# Building a nanobody interface on a DUF1659 domain protein

Target, a DUF1659 domain-containing protein from Lactobacillus: MKTNLVEQSVKFGFSGAKYKDNLKERTFKNLKLDADAQKVAQVGRALSTLQKDDGLQSAMLIQHHELELDANE

Starting nanobody, numbered sequentially along the chain and serving as the first reference: QVQLVQSGGGLVQAGGSLRLSCAASVRISSILVMGWYRQAPGKQRELVADITSGGSTDYADSGKGRFTISRDNAKNTVYLQMNRLKPEDTAVYYCHALWLTGDLNSAWGQGTQVTVSS

Folding the sequences together gives this model.
């Protein structure tokens, strides 16, 4: 049975003393399907460099796959 | 290369409003995240607001409820509507964009001064 990736998103955890409990979570929905985990992590790291005392603590890639059901078989 | 051209800003009295604009040289739907950061003299640069290609928004607490970020894909422009401005909002505001075209890329706008007098 074939599967198709149809949607992905990422939840970043940014660390910093300015955040409640030193953590700010951000979800980026509707990521391009050709963006692999390494590129997604690079996005999180780049965002963390834009403010002082901000770091990337975690990144969770969330993927939805549609099962490909054979038609007329 | 993506170029970001900012407009808007200026001097306004406390309680007033301004709208900042940031026009991109590419379709903004292809940009992963675009938004504004601000830096006052002697202060660290901080996020004000951003918006992702999927439409998700983030607002810093300092402007939440007063500032609205939006995009107009037809004009390749992102807007920051700033209402009920306070002297503490005085800063240089910079537009920023982050995108993937093969490798990860970013760009900053030229900056625009916002000055809020009491």

The effects described here, structures and outcomes alike, are computed by a structural model rather than measured; they are likely but unverified.

## The charged edge and the CDR3 loop

The first variant carried D58R + G102S + L104P. In the reference, D58 in CDR2 formed salt bridges with the target's K24 and R26, G102 in CDR3 made slight contact with the target's K39, and L104, also in CDR3, rested against the target's Q42 and V43. The combination was predicted to weaken binding greatly, so the reference stayed. The model could not place this variant with confidence, leaving no new contacts to read. An arginine at 58 would probably repel the target's two basic residues, but the three mutations cannot be separated.

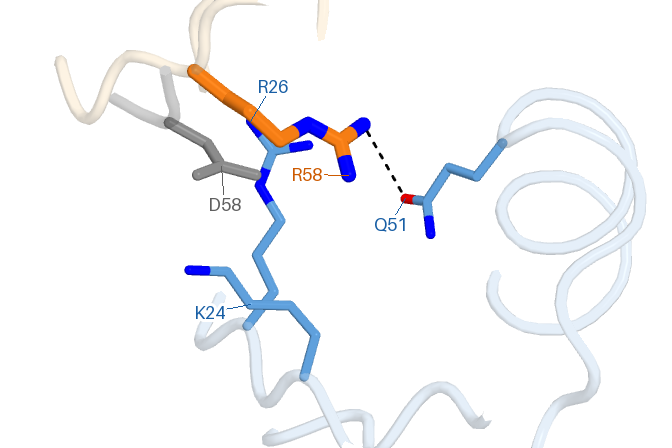
D58R beside the target's K24 and R26, with the old side chain in gray, the new one in orange and the target in blue. These views use one predicted model apiece and draw its polar contacts as dashes; the discussion ignores those that don't recur across predictions.

The next variant paired T52S with L98I. T52 in CDR2 sat against the target's F28, while L98 in CDR3 nestled among V43, A46 and L47 on a target helix. Predicted affinity was about the same, and the reference was kept. S52 still met F28, and I98 kept V43 and L47 but let go of A46. Both swaps were conservative in size and polarity, which likely explains the small effect.

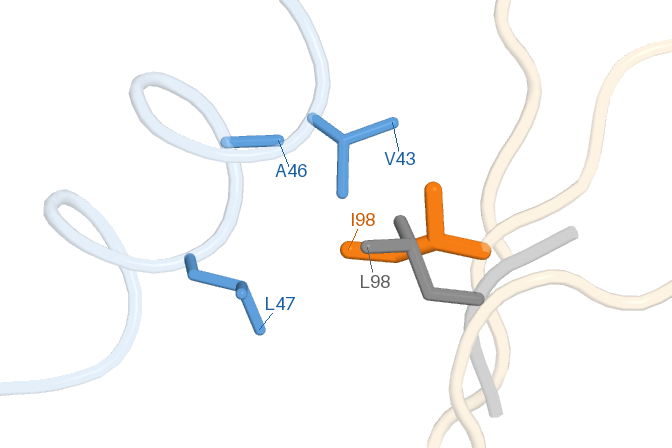
L98I next to the target's V43, A46 and L47.

## CDR1 against the strand and helix

V33W + L100F came next. The reference's V33, in CDR1, lay on the target's F28, and L100 in CDR3 grazed K32, A35, K39 and V43. This pair was predicted to impair binding, and the reference did not change. Oddly, contacts grew: W33 reached F28, L47 and L50 of the target, and F100 pressed on K32, A35 and K39. However, the binder's Y37 and L47 lost their contacts with the target's Q51, and Q44 lost K52. The bulkier side chains may have disturbed the neighboring framework contacts.

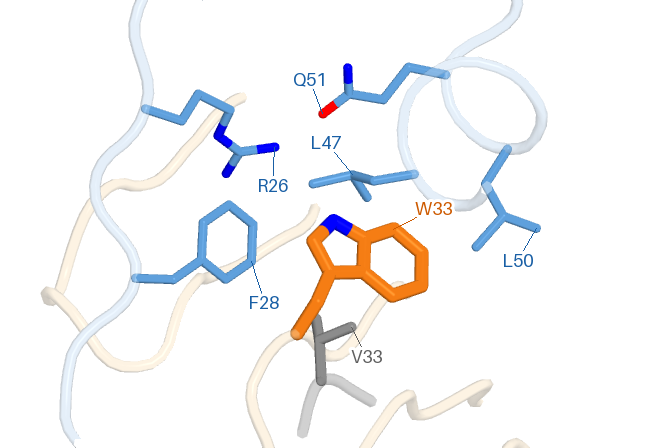
V33W near the target's F28, L47 and L50.

In the L32V + D58Y variant, one mutation fell in CDR1, where L32 touched the target's V43, and the other replaced the aspartate paired with K24 and R26. Predicted affinity was roughly unchanged, so the reference remained. V32 made only light contact with V43, while Y58 lay against K24 and R26 without a salt bridge. The tyrosine's broad surface may have partly made up for the lost charge.

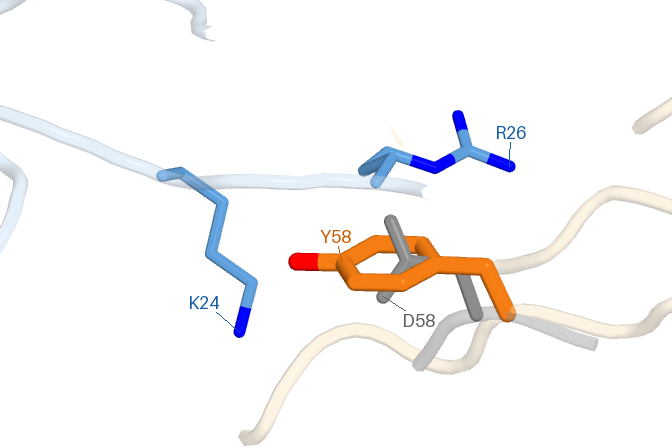
D58Y beside the target's K24 and R26.

## Position 58 and the CDR3 loop

D58Y appeared again, now with G102N. As before, D58 held the target's K24 and R26, and G102 only brushed K39. This time the model predicted a large loss of affinity, and the reference stood. No reliable pose emerged. Since D58Y had been tolerated alongside L32V, suspicion falls on G102N or on the pairing, but the contacts do not say which.

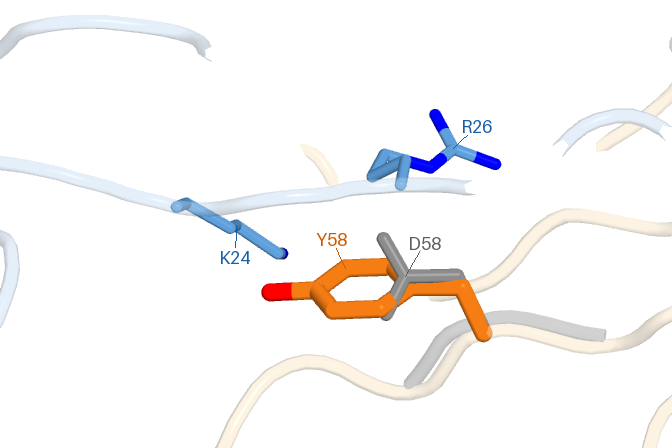
D58Y laid onto the reference's pose, facing the target's K24 and R26.

The following variant combined T52L + D58R + L98Y. These positions contacted the target's F28, its K24 and R26, and its V43, A46 and L47, respectively. Binding was predicted to be much weaker, and the reference was retained. Again, the model gave no trustworthy placement. Like charge at 58 and a larger, more polar ring at 98 are both plausible problems, though neither was tested alone here.

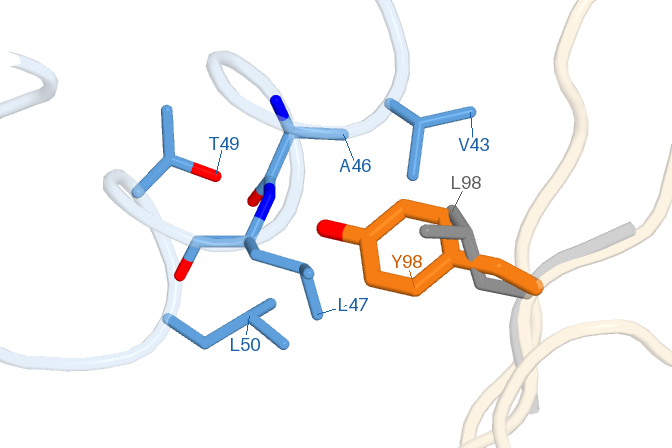
L98Y laid onto the reference's pose, around the target's V43, A46 and L47.

## CDR1 and the tip of CDR2

V33T was a single mutation at the valine resting on the target's F28. It was predicted to lower affinity, leaving the reference in place. T33 still met F28, and the binder's L32 now did too, but Y37 and L47 lost contacts with the target's Q51, and L98 lost A46. A likely reason is that threonine, similar in size to valine but more polar, suits a greasy aromatic neighbor less well.

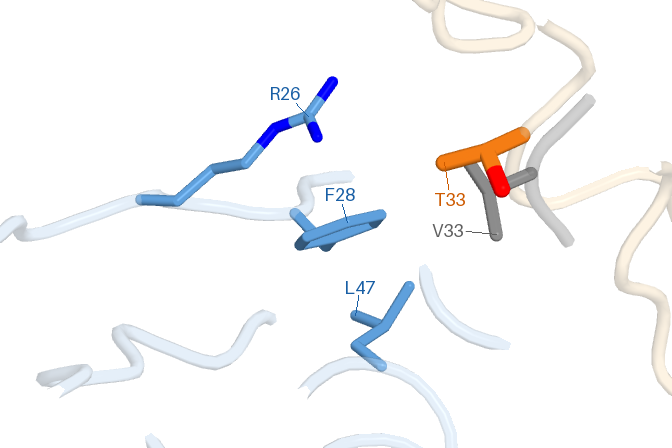
V33T against the target's F28.

S53T was also made alone. In CDR2, S53 scarcely met the target's N30. The prediction showed essentially no difference, and the reference carried on. T53 had no lasting contact with the target, so there was probably little at this spot to gain or lose.

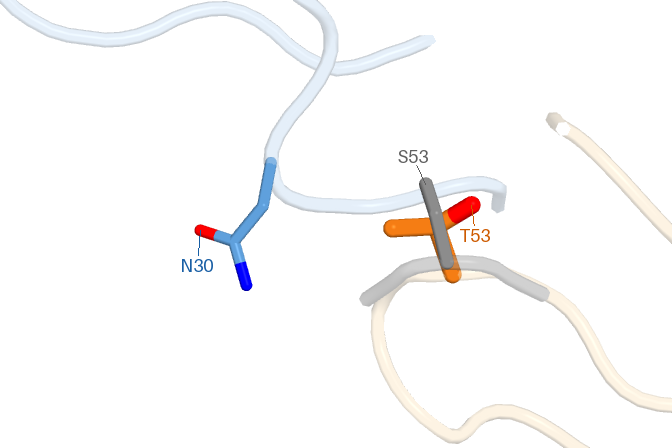
S53T near the target's N30.

V33A + G54R changed the F28-facing valine and a CDR2 glycine that lightly touched the target's K29 and N30. The predicted loss of affinity was large, and the reference held. The variant had no dependable pose. Alanine offers F28 less surface, and an arginine near K29 brings like charges together; either could have contributed.

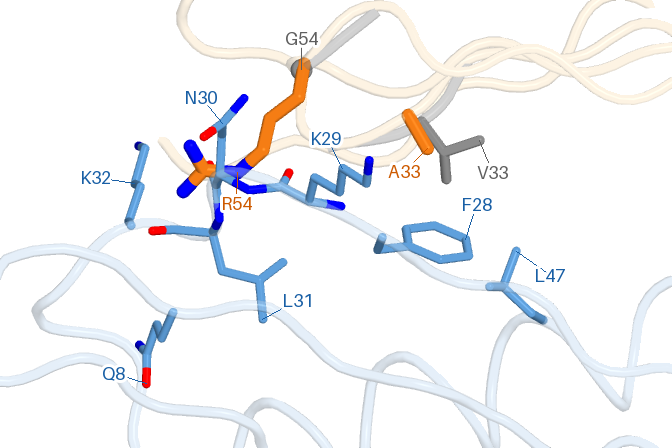
V33A and G54R laid onto the reference's pose, near the target's F28, K29 and N30.

In L32I + S56R + L100A, the old residues were L32 on the target's V43, S56 in CDR2 skimming T27, and L100 lightly touching K32, A35, K39 and V43. The variant was predicted to bind far more weakly, so the reference was unchanged. Its position on the target could not be modelled with confidence. Alanine at 100 would offer less nonpolar surface, but the contributions remain entangled.

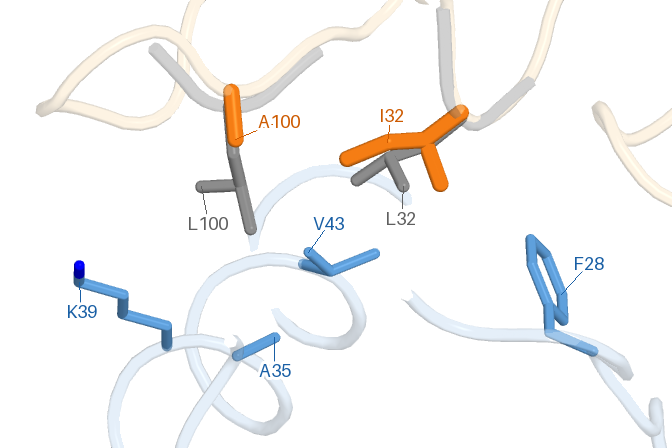
L32I and L100A laid onto the reference's pose, near the target's F28, A35, K39 and V43.

S56R was then made by itself, replacing the serine that skimmed the target's T27. It was predicted to weaken binding, and the reference stayed put. R56 ended up near the target's K29, and the binder's Y37 lost its contact with Q51. Repulsion between two positive side chains is the likely cause, and may also have played a part in the preceding variant.

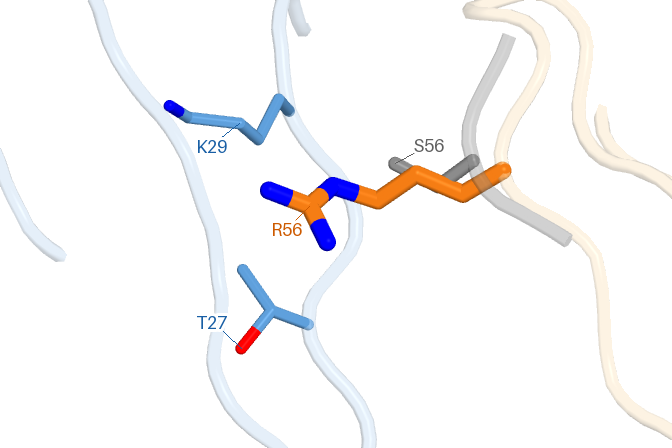
S56R near the target's T27 and K29.

## Position 52, facing F28

T52P, a single mutation, replaced the CDR2 threonine resting on the target's F28. Predicted affinity was higher, and this variant became the new reference. P52 kept the contact with F28. Nearby, G54 gained a backbone-to-backbone hydrogen bond with the target's K29, and the backbone of S56 gained one to R26, although Y37 and L47 lost contacts with Q51. Proline's rigidity may have helped hold the loop in a favorable shape.

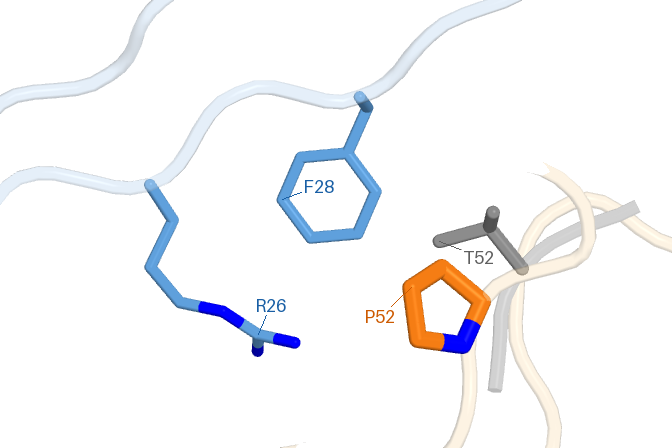
T52P against the target's F28, with R26 nearby.

The next variant, built on that reference, was L32V + P52D + N105P. L32 now touched the target's F28 and V43, P52 lay on F28, and N105 in CDR3 had no steady contact. The combination was predicted to impair binding, so the T52P design remained the reference. V32 and D52 both still met F28, but the new hydrogen bonds from G54 and S56 vanished, even as Y37 regained Q51 and R45 bonded to the backbone of L50. A charged aspartate is probably a poorer match for F28 than proline, though its share of the loss is unresolved.

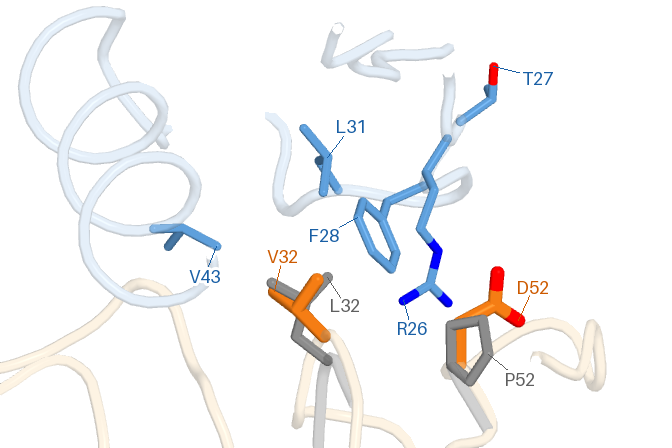
L32V and P52D near the target's F28 and V43.

## CDR1 and CDR3 together

L32V returned, this time with G102Y. In the reference, L32 lay on the target's F28 and V43, and G102 just reached K39. The pair was predicted to strengthen binding and became the new reference. V32 made light contacts with F28, L31 and V43, Y102 touched D34 and K39 in passing, and the side chain of R45 hydrogen-bonded to the backbone of L50. Tyrosine's larger surface may have helped, but the pair was not split.

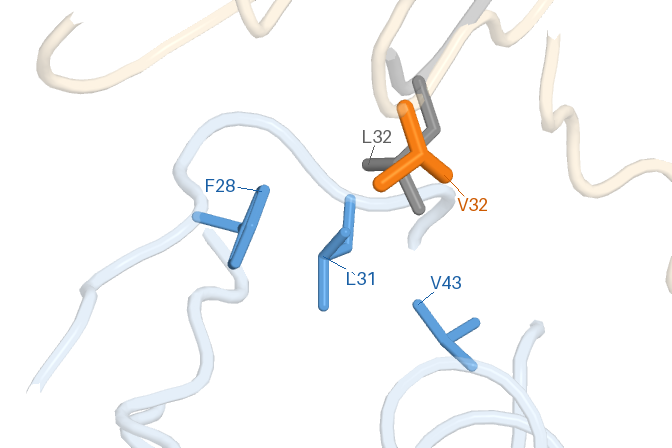
L32V near the target's F28, L31 and V43.

D50P + H96I + L100D altered three contact residues: D50 in CDR2, salt-bridged to the target's R26; H96 in CDR3, on L50; and L100, against A35. A large drop in affinity was predicted, and the reference was kept. The model offered no secure pose. Losing the acid opposite R26 and placing a charge beside A35 are both likely liabilities, but their effects cannot be told apart.

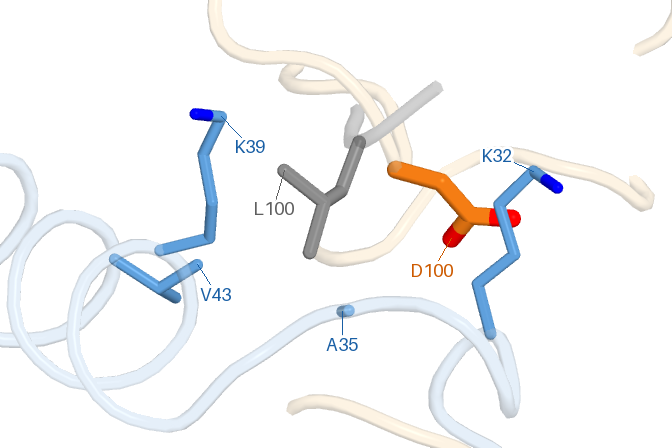
L100D laid onto the reference's pose, near the target's K32, A35, K39 and V43.

The S53D + L104M + N105G variant changed S53, which grazed the target's K29; L104, which sat on Q42 and V43; and N105, which had no steady contact. It was predicted to improve binding and replaced the reference. D53 lightly touched N30, G105 still contacted nothing steadily, and M104 met Q42, V43 and also A46, while L98 exchanged A46 for V43. Methionine's longer nonpolar side chain plausibly explains the added reach, though not necessarily the whole gain.

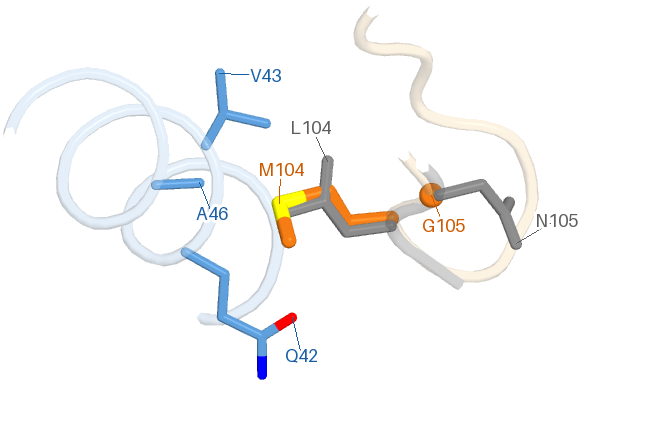
L104M and N105G near the target's Q42, V43 and A46.

That last variant was the best design overall, with a predicted affinity far above the starting nanobody's: QVQLVQSGGGLVQAGGSLRLSCAASVRISSIVVMGWYRQAPGKQRELVADIPDGGSTDYADSGKGRFTISRDNAKNTVYLQMNRLKPEDTAVYYCHALWLTYDMGSAWGQGTQVTVSS

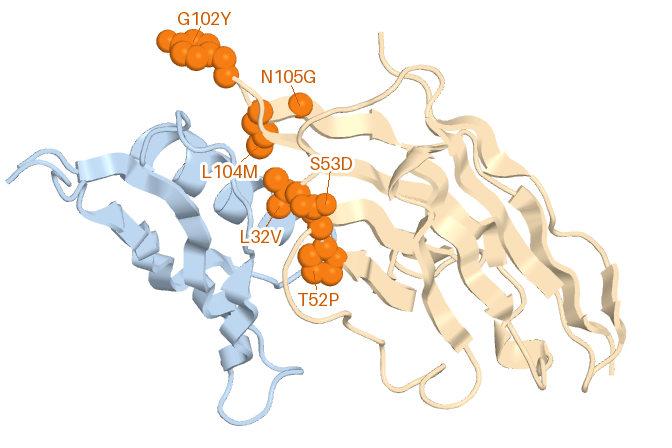
The whole final complex, with the target in pale blue, the binder in pale orange and the side chains that differ from the start as orange spheres.

## What this target wants from a binder

The predictions favor acids facing the target's basic strand: D50 toward R26, and D58 toward K24 and R26. Tyrosine at 58 was tolerated in one pairing but not another, and arginine appeared there only in variants that fared far worse. Added positive charge near K29 is best avoided, as S56R showed alone.

Around F28, the predictions favor valine at 33 and proline at 52; threonine was worse at the first and, when replaced by proline, inferior at the second. Valine at 32 appears acceptable. Against the helix, nonpolar side chains suit 98, 100 and 104: leucine at the first two, and methionine at the third, though its benefit was never isolated. Tyrosine at 102 also remains promising but unseparated from L32V.

Finally, the framework residues Y37, Q44, R45, L47 and W108 line the target's L50 to K52 in the final model. None was mutated, so keeping them is a cautious choice, not a tested rule.